The binder covered a mostly helical surface of a Paenibacillus protein annotated as "adenylate kinase and related kinase", where aromatic and aliphatic side chains lay among polar and charged ones.

Target sequence, possibly a single domain: MNRQLMKDTIQMLEQELPPLAGIRITAGSDERYLSDMARTLDAYDMTAQERRVLLGCYWLLRQAMRTHHHVPQDERLAGKAVLDGDFLLSLYYQFAARHGLTELIADMATVNKRIQIRRAEGKGTETELHRQMSRFLMKRYKQVAYEVI

Starting minibinder, 94 residues: DEILELILSFFFFFIKFLMEVLDEISKQSDEEQEEVIDEVVDVFKIIFKERFKILGKLFGGDGDKDDEDEAEDKFQKLLDEMREKYKKDLKEKK

This is the structural model for those sequences.
């Protein structure tokens, strides 16, 4: 279930977003975070398309943060890593806006600004993306109904 | 040289991305569109400011501080003009 959603989501991102030289969308060390978000999405009533789009938004934000968090000390490699993270963040905005998720963009803005301003260690922000996405989901989608029986 | 090409590709592609994003926002519900435009432009302005700092370090032995500041200022003004244009276009739809 979660593996199929993740597979479908990466296919969607690769089909809809421009291929940039040297930047590939991967789970990497974020696989647990992506699986946790896919599980969180399961709690809400939404279409398969909406699940892929929302997980895709989270995936792009997660990889951008990871890329900015793991900047090499070598100055040339550091510059590339920072720019790669910026391209991933830009892809998030493009993808979210293309799919009509302007309310998500607004709700995530404070966390995204904090990540960019600090550039820093990111340890305090690792759970912030998931938490803020969950708040958005709770405001905009119905949870799956309980079994009354 | 290779880093310079990456940086130039970044700026051109980034402006194209921003235009596409603002175009899509303009197509959506207009209830919070101005707020969303402001937030997106603010993030992009922060990103470009950070990247001009990186550019200064990478070319630091050759770059004049005043030239780098002038280039950043022109780019920040471009982003402000894009913000104003899209907000003005939204108001004209009413």
């Amino acid at each position: 279930m979660n593996r199929q959603l993740m597979k479908d989501t990466i296919q969607m991102l690769e089909q809809e977003l421009p291929p940039l030289a040297g930047i590939r969308i991967t789970a990497g060390s974020d696989e647990r975070y992506l699986s946790d978000m896919a599980r969180t999405l399961d709690a809400y009533d939404m279409t398969a398309q909406e699940r892929r789009v929302l997980l895709g938004c989270y995936w792009l934000l997660r990889q951008a943060m990871r890329t900015h968090h793991h900047v090499p000390q070598d100055e040339r490699l550091a510059g590339k890593a920072v720019l790669d993270g910026d391209f991933l963040l830009s892809l998030y905005y493009q993808f979210a806006a293309r799919h009509g998720l302007t309310e998500l963009i607004a709700d995530m803005a404070t966390v995204n600004k904090r990540i960019q301003i600090r550039r820093a260690e990111g340890k305090g922000t690792e759970t912030e993306l998931h938490r803020q996405m969950s708040r958005f989901l709770m405001k905009r989608y119905k949870q799956v109904a309980y079994e009354v029986i | 040289d290779e880093i310079l090409e990456l940086i130039l590709s970044f700026f051109f592609f980034f402006i194209k991305f921003l235009m596409e994003v603002l175009d899509e926002i303009s197509k959506q519900s207009d209830e919070e569109q101005e707020e969303v435009i402001d937030e997106v432009v603010d993030v992009f302005k922060i990103i470009f400011k950070e990247r001009f700092k990186i550019l200064g370090k990478l070319f630091g032995g050759d770059g004049d501080k005043d030239d780098e500041d002038e280039a950043e200022d022109k780019f920040q003004k471009l982003l402000d003009e894009m913000r104003e244009k899209y907000k003005k276009d939204l108001k004209e739809k009413k």

Binder helix 1 laid a row of phenylalanines along target L83, F87, S90 and L91, then ran past target Q94 and R98 to a loop beside target T102. Helix 2 returned over target A106, A109, Y93 and K113. All structures and outcomes here were computed rather than measured, with each mutation's effect inferred from how a structure prediction rated the interface.

In round 1, V21T/E39L/V43W rendered the binder more potent in predicted binding than the starting design. On helix 2, V43 had touched target Y93 and K113, whereas the larger tryptophan spanned target L89, Y93 and Q116. L39 gave up the glutamate's salt bridge to target K113 and rested on target A106 and A109, whose methyl groups suit a leucine. T21, on helix 1, kept the valine's neighbours, target Y93 and Q94. Extra nonpolar burial probably outweighed the lost charge pairing, though no mutation was isolated. This variant became the working design.

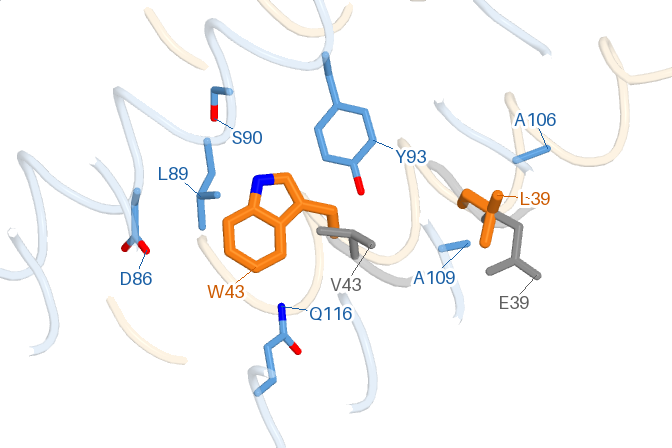
V43W and E39L, with old side chains in gray, new ones in orange and target residues, including L89, Y93, A109 and Q116, in blue. In every panel, a dashed line is a polar contact in that particular model; only those that persist from model to model count as bonds in the text.

Round 2 tried E32N, which, as I read the prediction, was a non-event for binding. E32 on helix 2 had sat close to the like charge of target E103, and the neutral asparagine hydrogen-bonded to target T102 instead. Relieving that repulsion was apparently not enough, and E32 stayed.

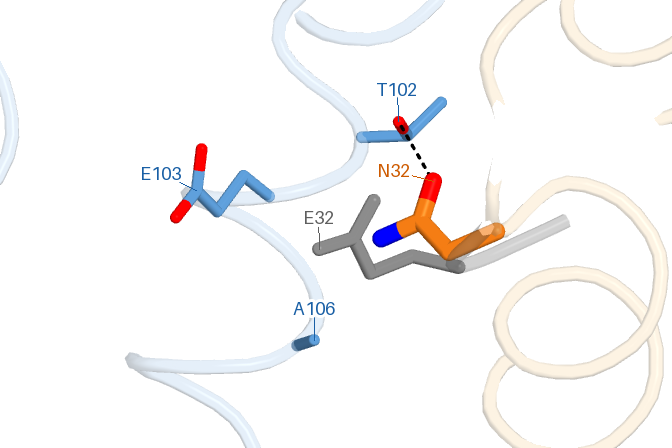
E32N beside target T102, E103 and A106.

Compared with the working design, the round 3 binder carrying F14I/F44Y showed essentially no change in predicted affinity. F14 on helix 1 had covered target D86, F87 and S90, while isoleucine only grazed S90. On helix 2, tyrosine turned a faint contact with that serine into a hydrogen bond. A loss and a gain may have cancelled, or neither mattered much. Both mutations were dropped.

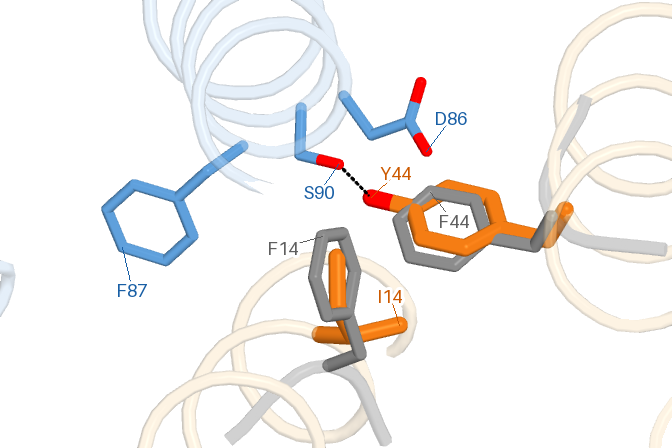
F14I and F44Y near target D86, F87 and S90.

After D30N in round 4, the modelled interface was plausibly as stable as before. The loop aspartate's hydrogen bond to target T102 disappeared, but binder Q28 formed one to the same threonine, perhaps compensating. The working design kept D30.

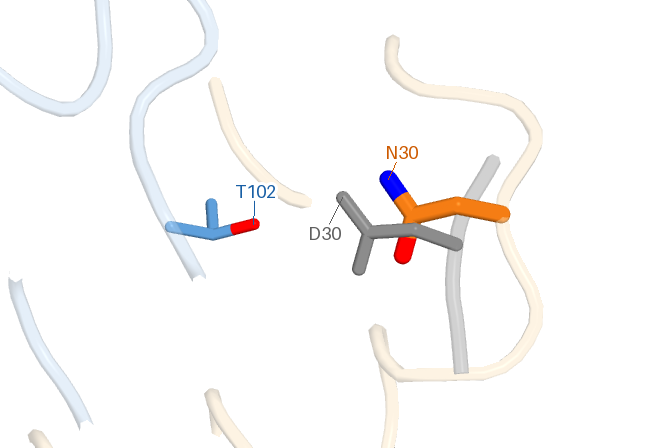
D30N next to target T102.

Round 5, F17A/Q28Y, amounted to a predicted setback. F17 on helix 1 had nestled among target P18, F87, L91 and Q94, and Q28 in the loop had leaned on target T102. The variant could not be placed reliably, so its contacts were unknown. Alanine would be expected to leave that largely hydrophobic patch uncovered, though the bulky tyrosine might also have contributed. Neither was kept.

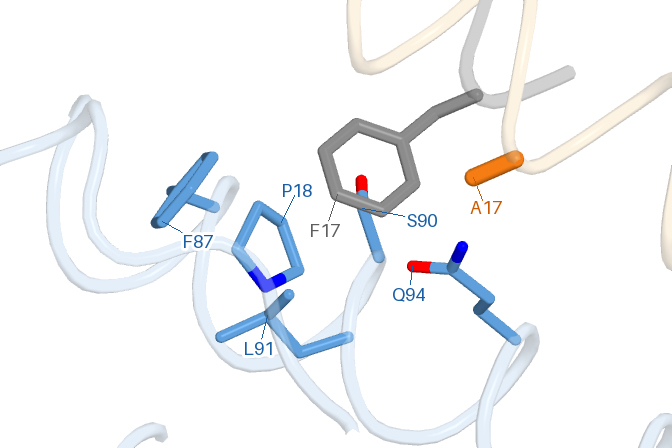
F17A among target P18, F87, S90, L91 and Q94.

In round 6, D30E/L39Y/I46L left the binder less potent at binding, as modelled, and was discarded. Beforehand, D30 had hydrogen-bonded to target T102, L39 had lain on target A106 and A109, and I46 on helix 2 had lacked a consistent partner. No dependable bound arrangement emerged afterwards. Tyrosine may have been too large for the space over the alanines, but the three effects could not be separated.

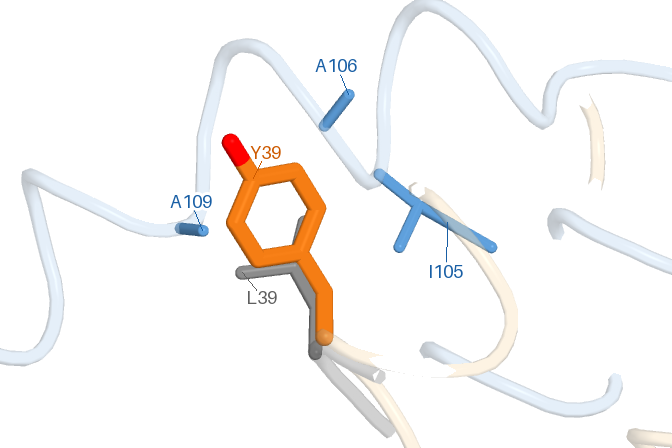
L39Y against target I105, A106 and A109.

To my eye, I25V/Q28S in round 7 made little difference to computed binding. Valine, near the end of helix 1, preserved the isoleucine's contact with target T102, while serine scarcely reached the threonine that Q28 had rested on. This corner seemed to tolerate smaller side chains, but the working design stayed as it was.

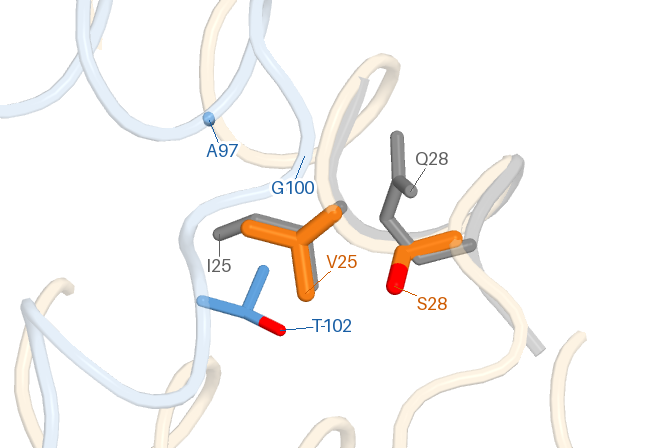
Q28S and I25V by target A97, G100 and T102.

Round 8 introduced E24N/I46D/K49R, and predicted affinity remained about level with the working design. On helix 1, N24 lay against target A97 and R98 just as glutamate had, suggesting that a negative charge was dispensable there. Binder positions 46 and 49 held no lasting contact with the target before or after. None was carried forward from this round.

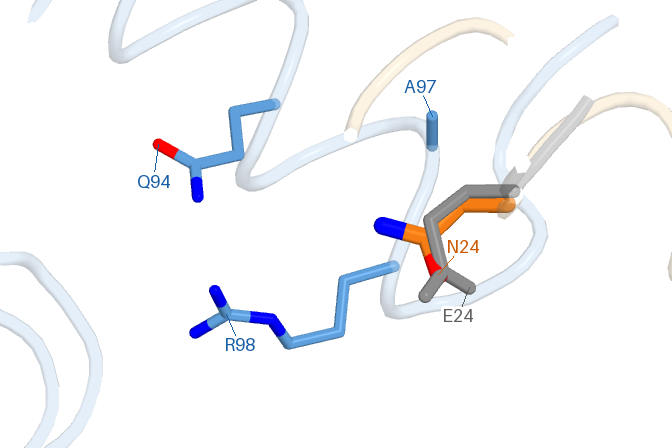
E24N alongside target Q94, A97 and R98.

With I25K/D30N in round 9, the predicted interface was plausibly less stable. K25 lost the isoleucine's packing on target T102 and merely brushed target R98, while N30 lost the aspartate's hydrogen bond. The binder shifted, taking its F10 and F13 off target L83 and F87. Since D30N alone had been neutral, suspicion fell on the lysine, a positive charge brought near an arginine. The pair was rejected.

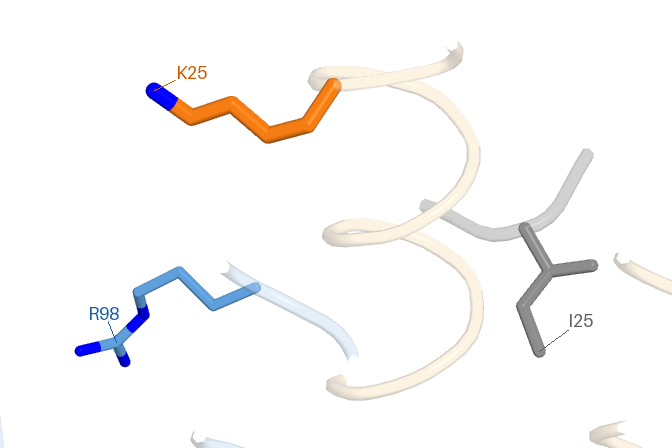
I25K near target R98, with the old binder laid onto the new pose.

The summary for F17A/I25V in round 10 was a computed setback, and it was set aside. A17 held none of the phenylalanine's contacts with target P18, F87, L91 and Q94, and V25 only skimmed target A97 and T102. I25V had been tolerated in round 7, whereas both variants containing F17A had fared worse, so lost packing at position 17 was the likelier cause.

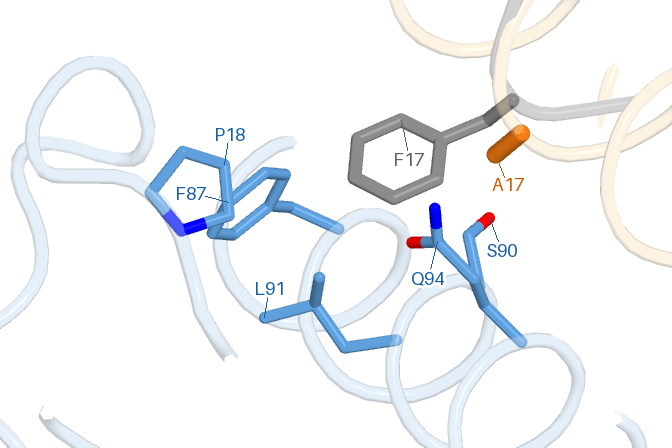
F17A facing target P18, F87, S90, L91 and Q94.

In round 11, D30S/E32K was predicted to make the binder more potent at binding. Serine rested on target T102 where aspartate had hydrogen-bonded. At position 32, a glutamate close to target E103 gave way to a lysine forming a salt bridge with target D107. Removing two acids and adding a base plausibly suited this acidic patch better than the simple neutralization of round 2. Both mutations entered the working design.

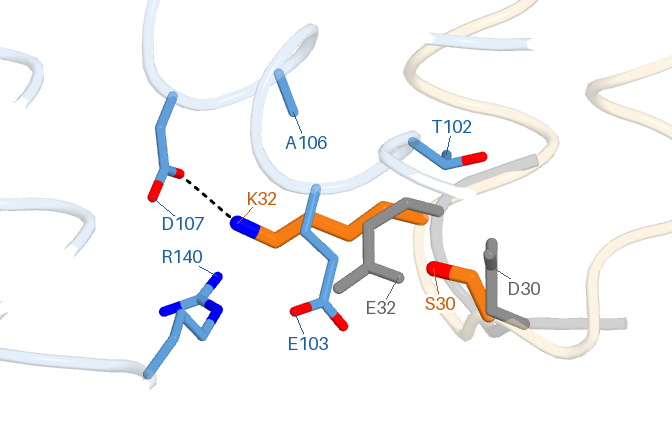
E32K and D30S with target T102, E103, A106, D107 and R140.

I read F17I, in round 12, as a gain for predicted binding. Isoleucine kept target F87 and Q94, released target P18 and L91, and picked up target S90, to which binder W43 now hydrogen-bonded. Taken with the alanine variants, this suggested that the site needed hydrophobic bulk, but that a branched chain fitted better than a ring. I17 was carried forward.

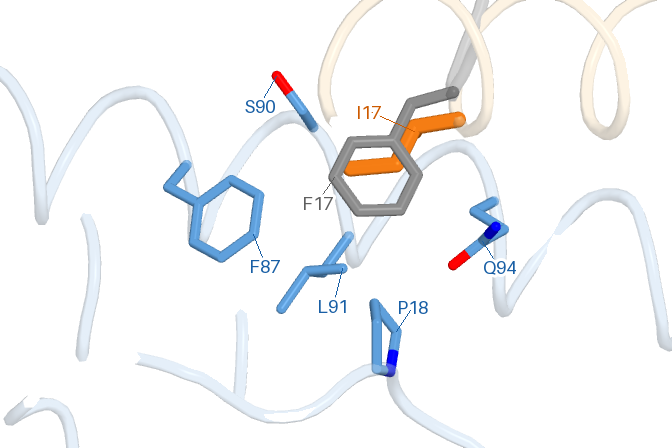
F17I amid target P18, F87, S90, L91 and Q94.

Relative to the working design, T21H/V36D in round 13 showed a large loss of predicted affinity. T21 had fitted against target Y93 and Q94, hydrogen-bonding to the latter's backbone, and V36 on helix 2 had contacted target T102, I105 and A106. The variant's placement was too uncertain to read. Histidine could have crowded the first site, and burying aspartate in the mostly nonpolar second would be costly. Neither was retained.

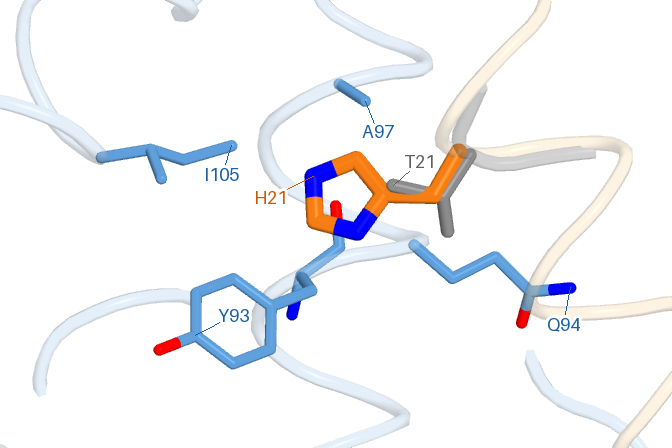
T21H with target Y93, Q94, A97 and I105, the variant laid onto the earlier design's pose.

The interface computed for E24H/I25M in round 14 was plausibly less stable, and the pair was dropped. Histidine retained the glutamate's contacts with target A97 and R98, and methionine touched target A97 and T102 as lightly as isoleucine had. Farther away, binder W43 and I46 lost target I117, but the local contacts did not explain the result.

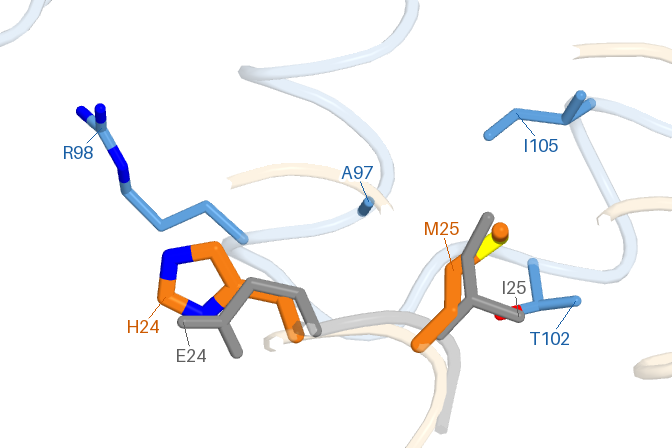
E24H and I25M beside target A97, R98, T102 and I105.

Round 15, S30E/L39R, came out as a large predicted setback. S30 had lain on target T102 and hydrogen-bonded to target E103, whereas glutamate bonded to that residue's backbone, returning an acid to an acidic patch. Arginine put a charged side chain over target A106 and A109, the latter previously covered by leucine. Either mismatch could have been responsible, and S30 and L39 stayed.

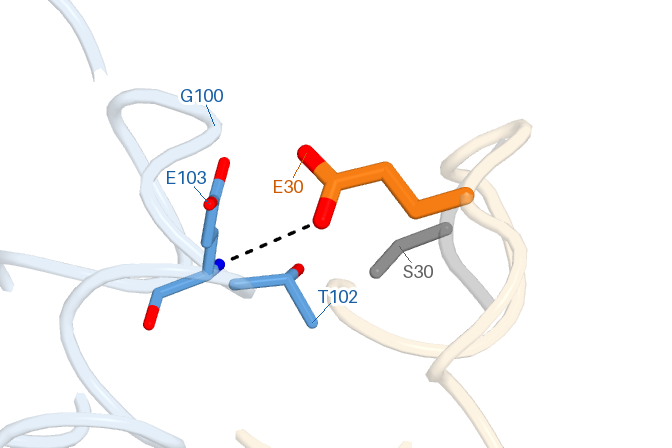
S30E near target G100, T102 and E103.

In round 16, E20D/K94N rendered the binder neither more nor less potent in modelled binding. On helix 1, the shorter aspartate preserved the packing and hydrogen bond with target Q94 and the salt bridge to target R98. The binder's own residue 94, at its C terminus, had no steady partner in either form. The working design was unchanged.

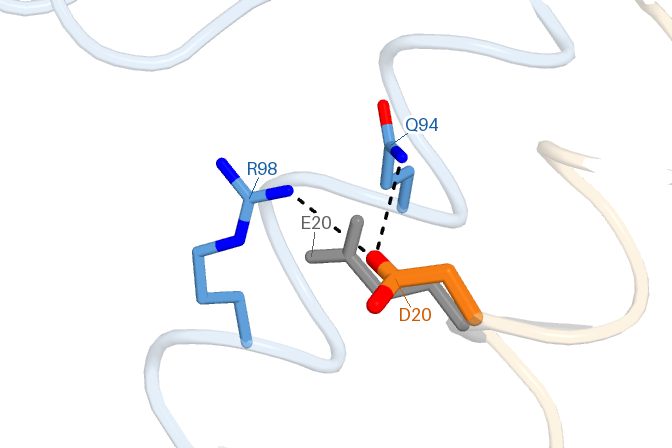
E20D with target Q94 and R98.

Round 17 combined E20D/E24N, which I took as a gain for expected binding, and both were kept. D20 maintained the glutamate's bonds to target Q94 and R98, and N24 stayed against target A97 and R98. Binder W43 exchanged target I117 for Q116, and binder I46 also left I117. Each mutation had appeared in a neutral variant, so the benefit may have depended on their pairing or on mutations adopted since round 8. The contacts offered no clear explanation.

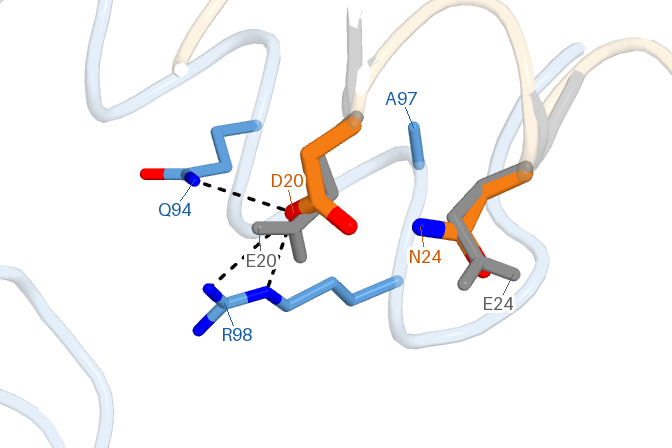
E20D and E24N against target Q94, A97 and R98.

The best design overall was this one, carrying F17I/E20D/T21 in helix 1 together with the other retained changes, or in full F17I/E20D/V21T/E24N/D30S/E32K/E39L/V43W. It was predicted to bind far better than the start, with a confidently modelled interface.

Final sequence: DEILELILSFFFFFIKILMDTLDNISKQSSEKQEEVIDLVVDWFKIIFKERFKILGKLFGGDGDKDDEDEAEDKFQKLLDEMREKYKKDLKEKK

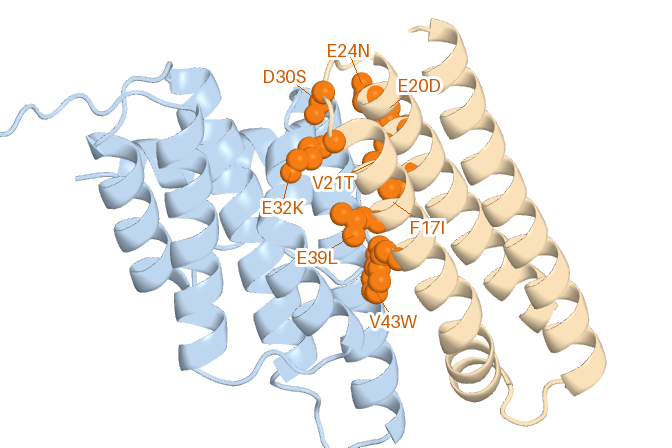
The whole final complex, with the target in pale blue, the binder in pale orange and side chains that differ from the start as orange spheres.

The predictions favored a hydrophobic centre, with binder F13, F14 and I17 around target F87, and binder V40 and W43 on target Y93, the tryptophan also reaching target L89, S90 and Q116. Binder V36 and L39 supplied aliphatic cover for target I105, A106 and A109. Of the retained mutations, only F17I showed its benefit in isolation.

Around that centre, the predictions favored compact polar residues and complementary charges: an acid at binder position 20 for target R98, threonine at 21, asparagine at 24, and serine at 30 with lysine at 32 near the target's acidic patch, although the lysine's salt bridge was absent from the final model. Binder R51 and K57 paired with target D86 and E75, and binder I54, L55 and L58 covered the nearby surface, though none was varied. The changes to avoid, all judged from combined mutations, were alanine at 17, lysine at 25, glutamate at 30 with tyrosine or arginine at 39, histidine at 24 with methionine at 25, and histidine at 21 with aspartate at 36.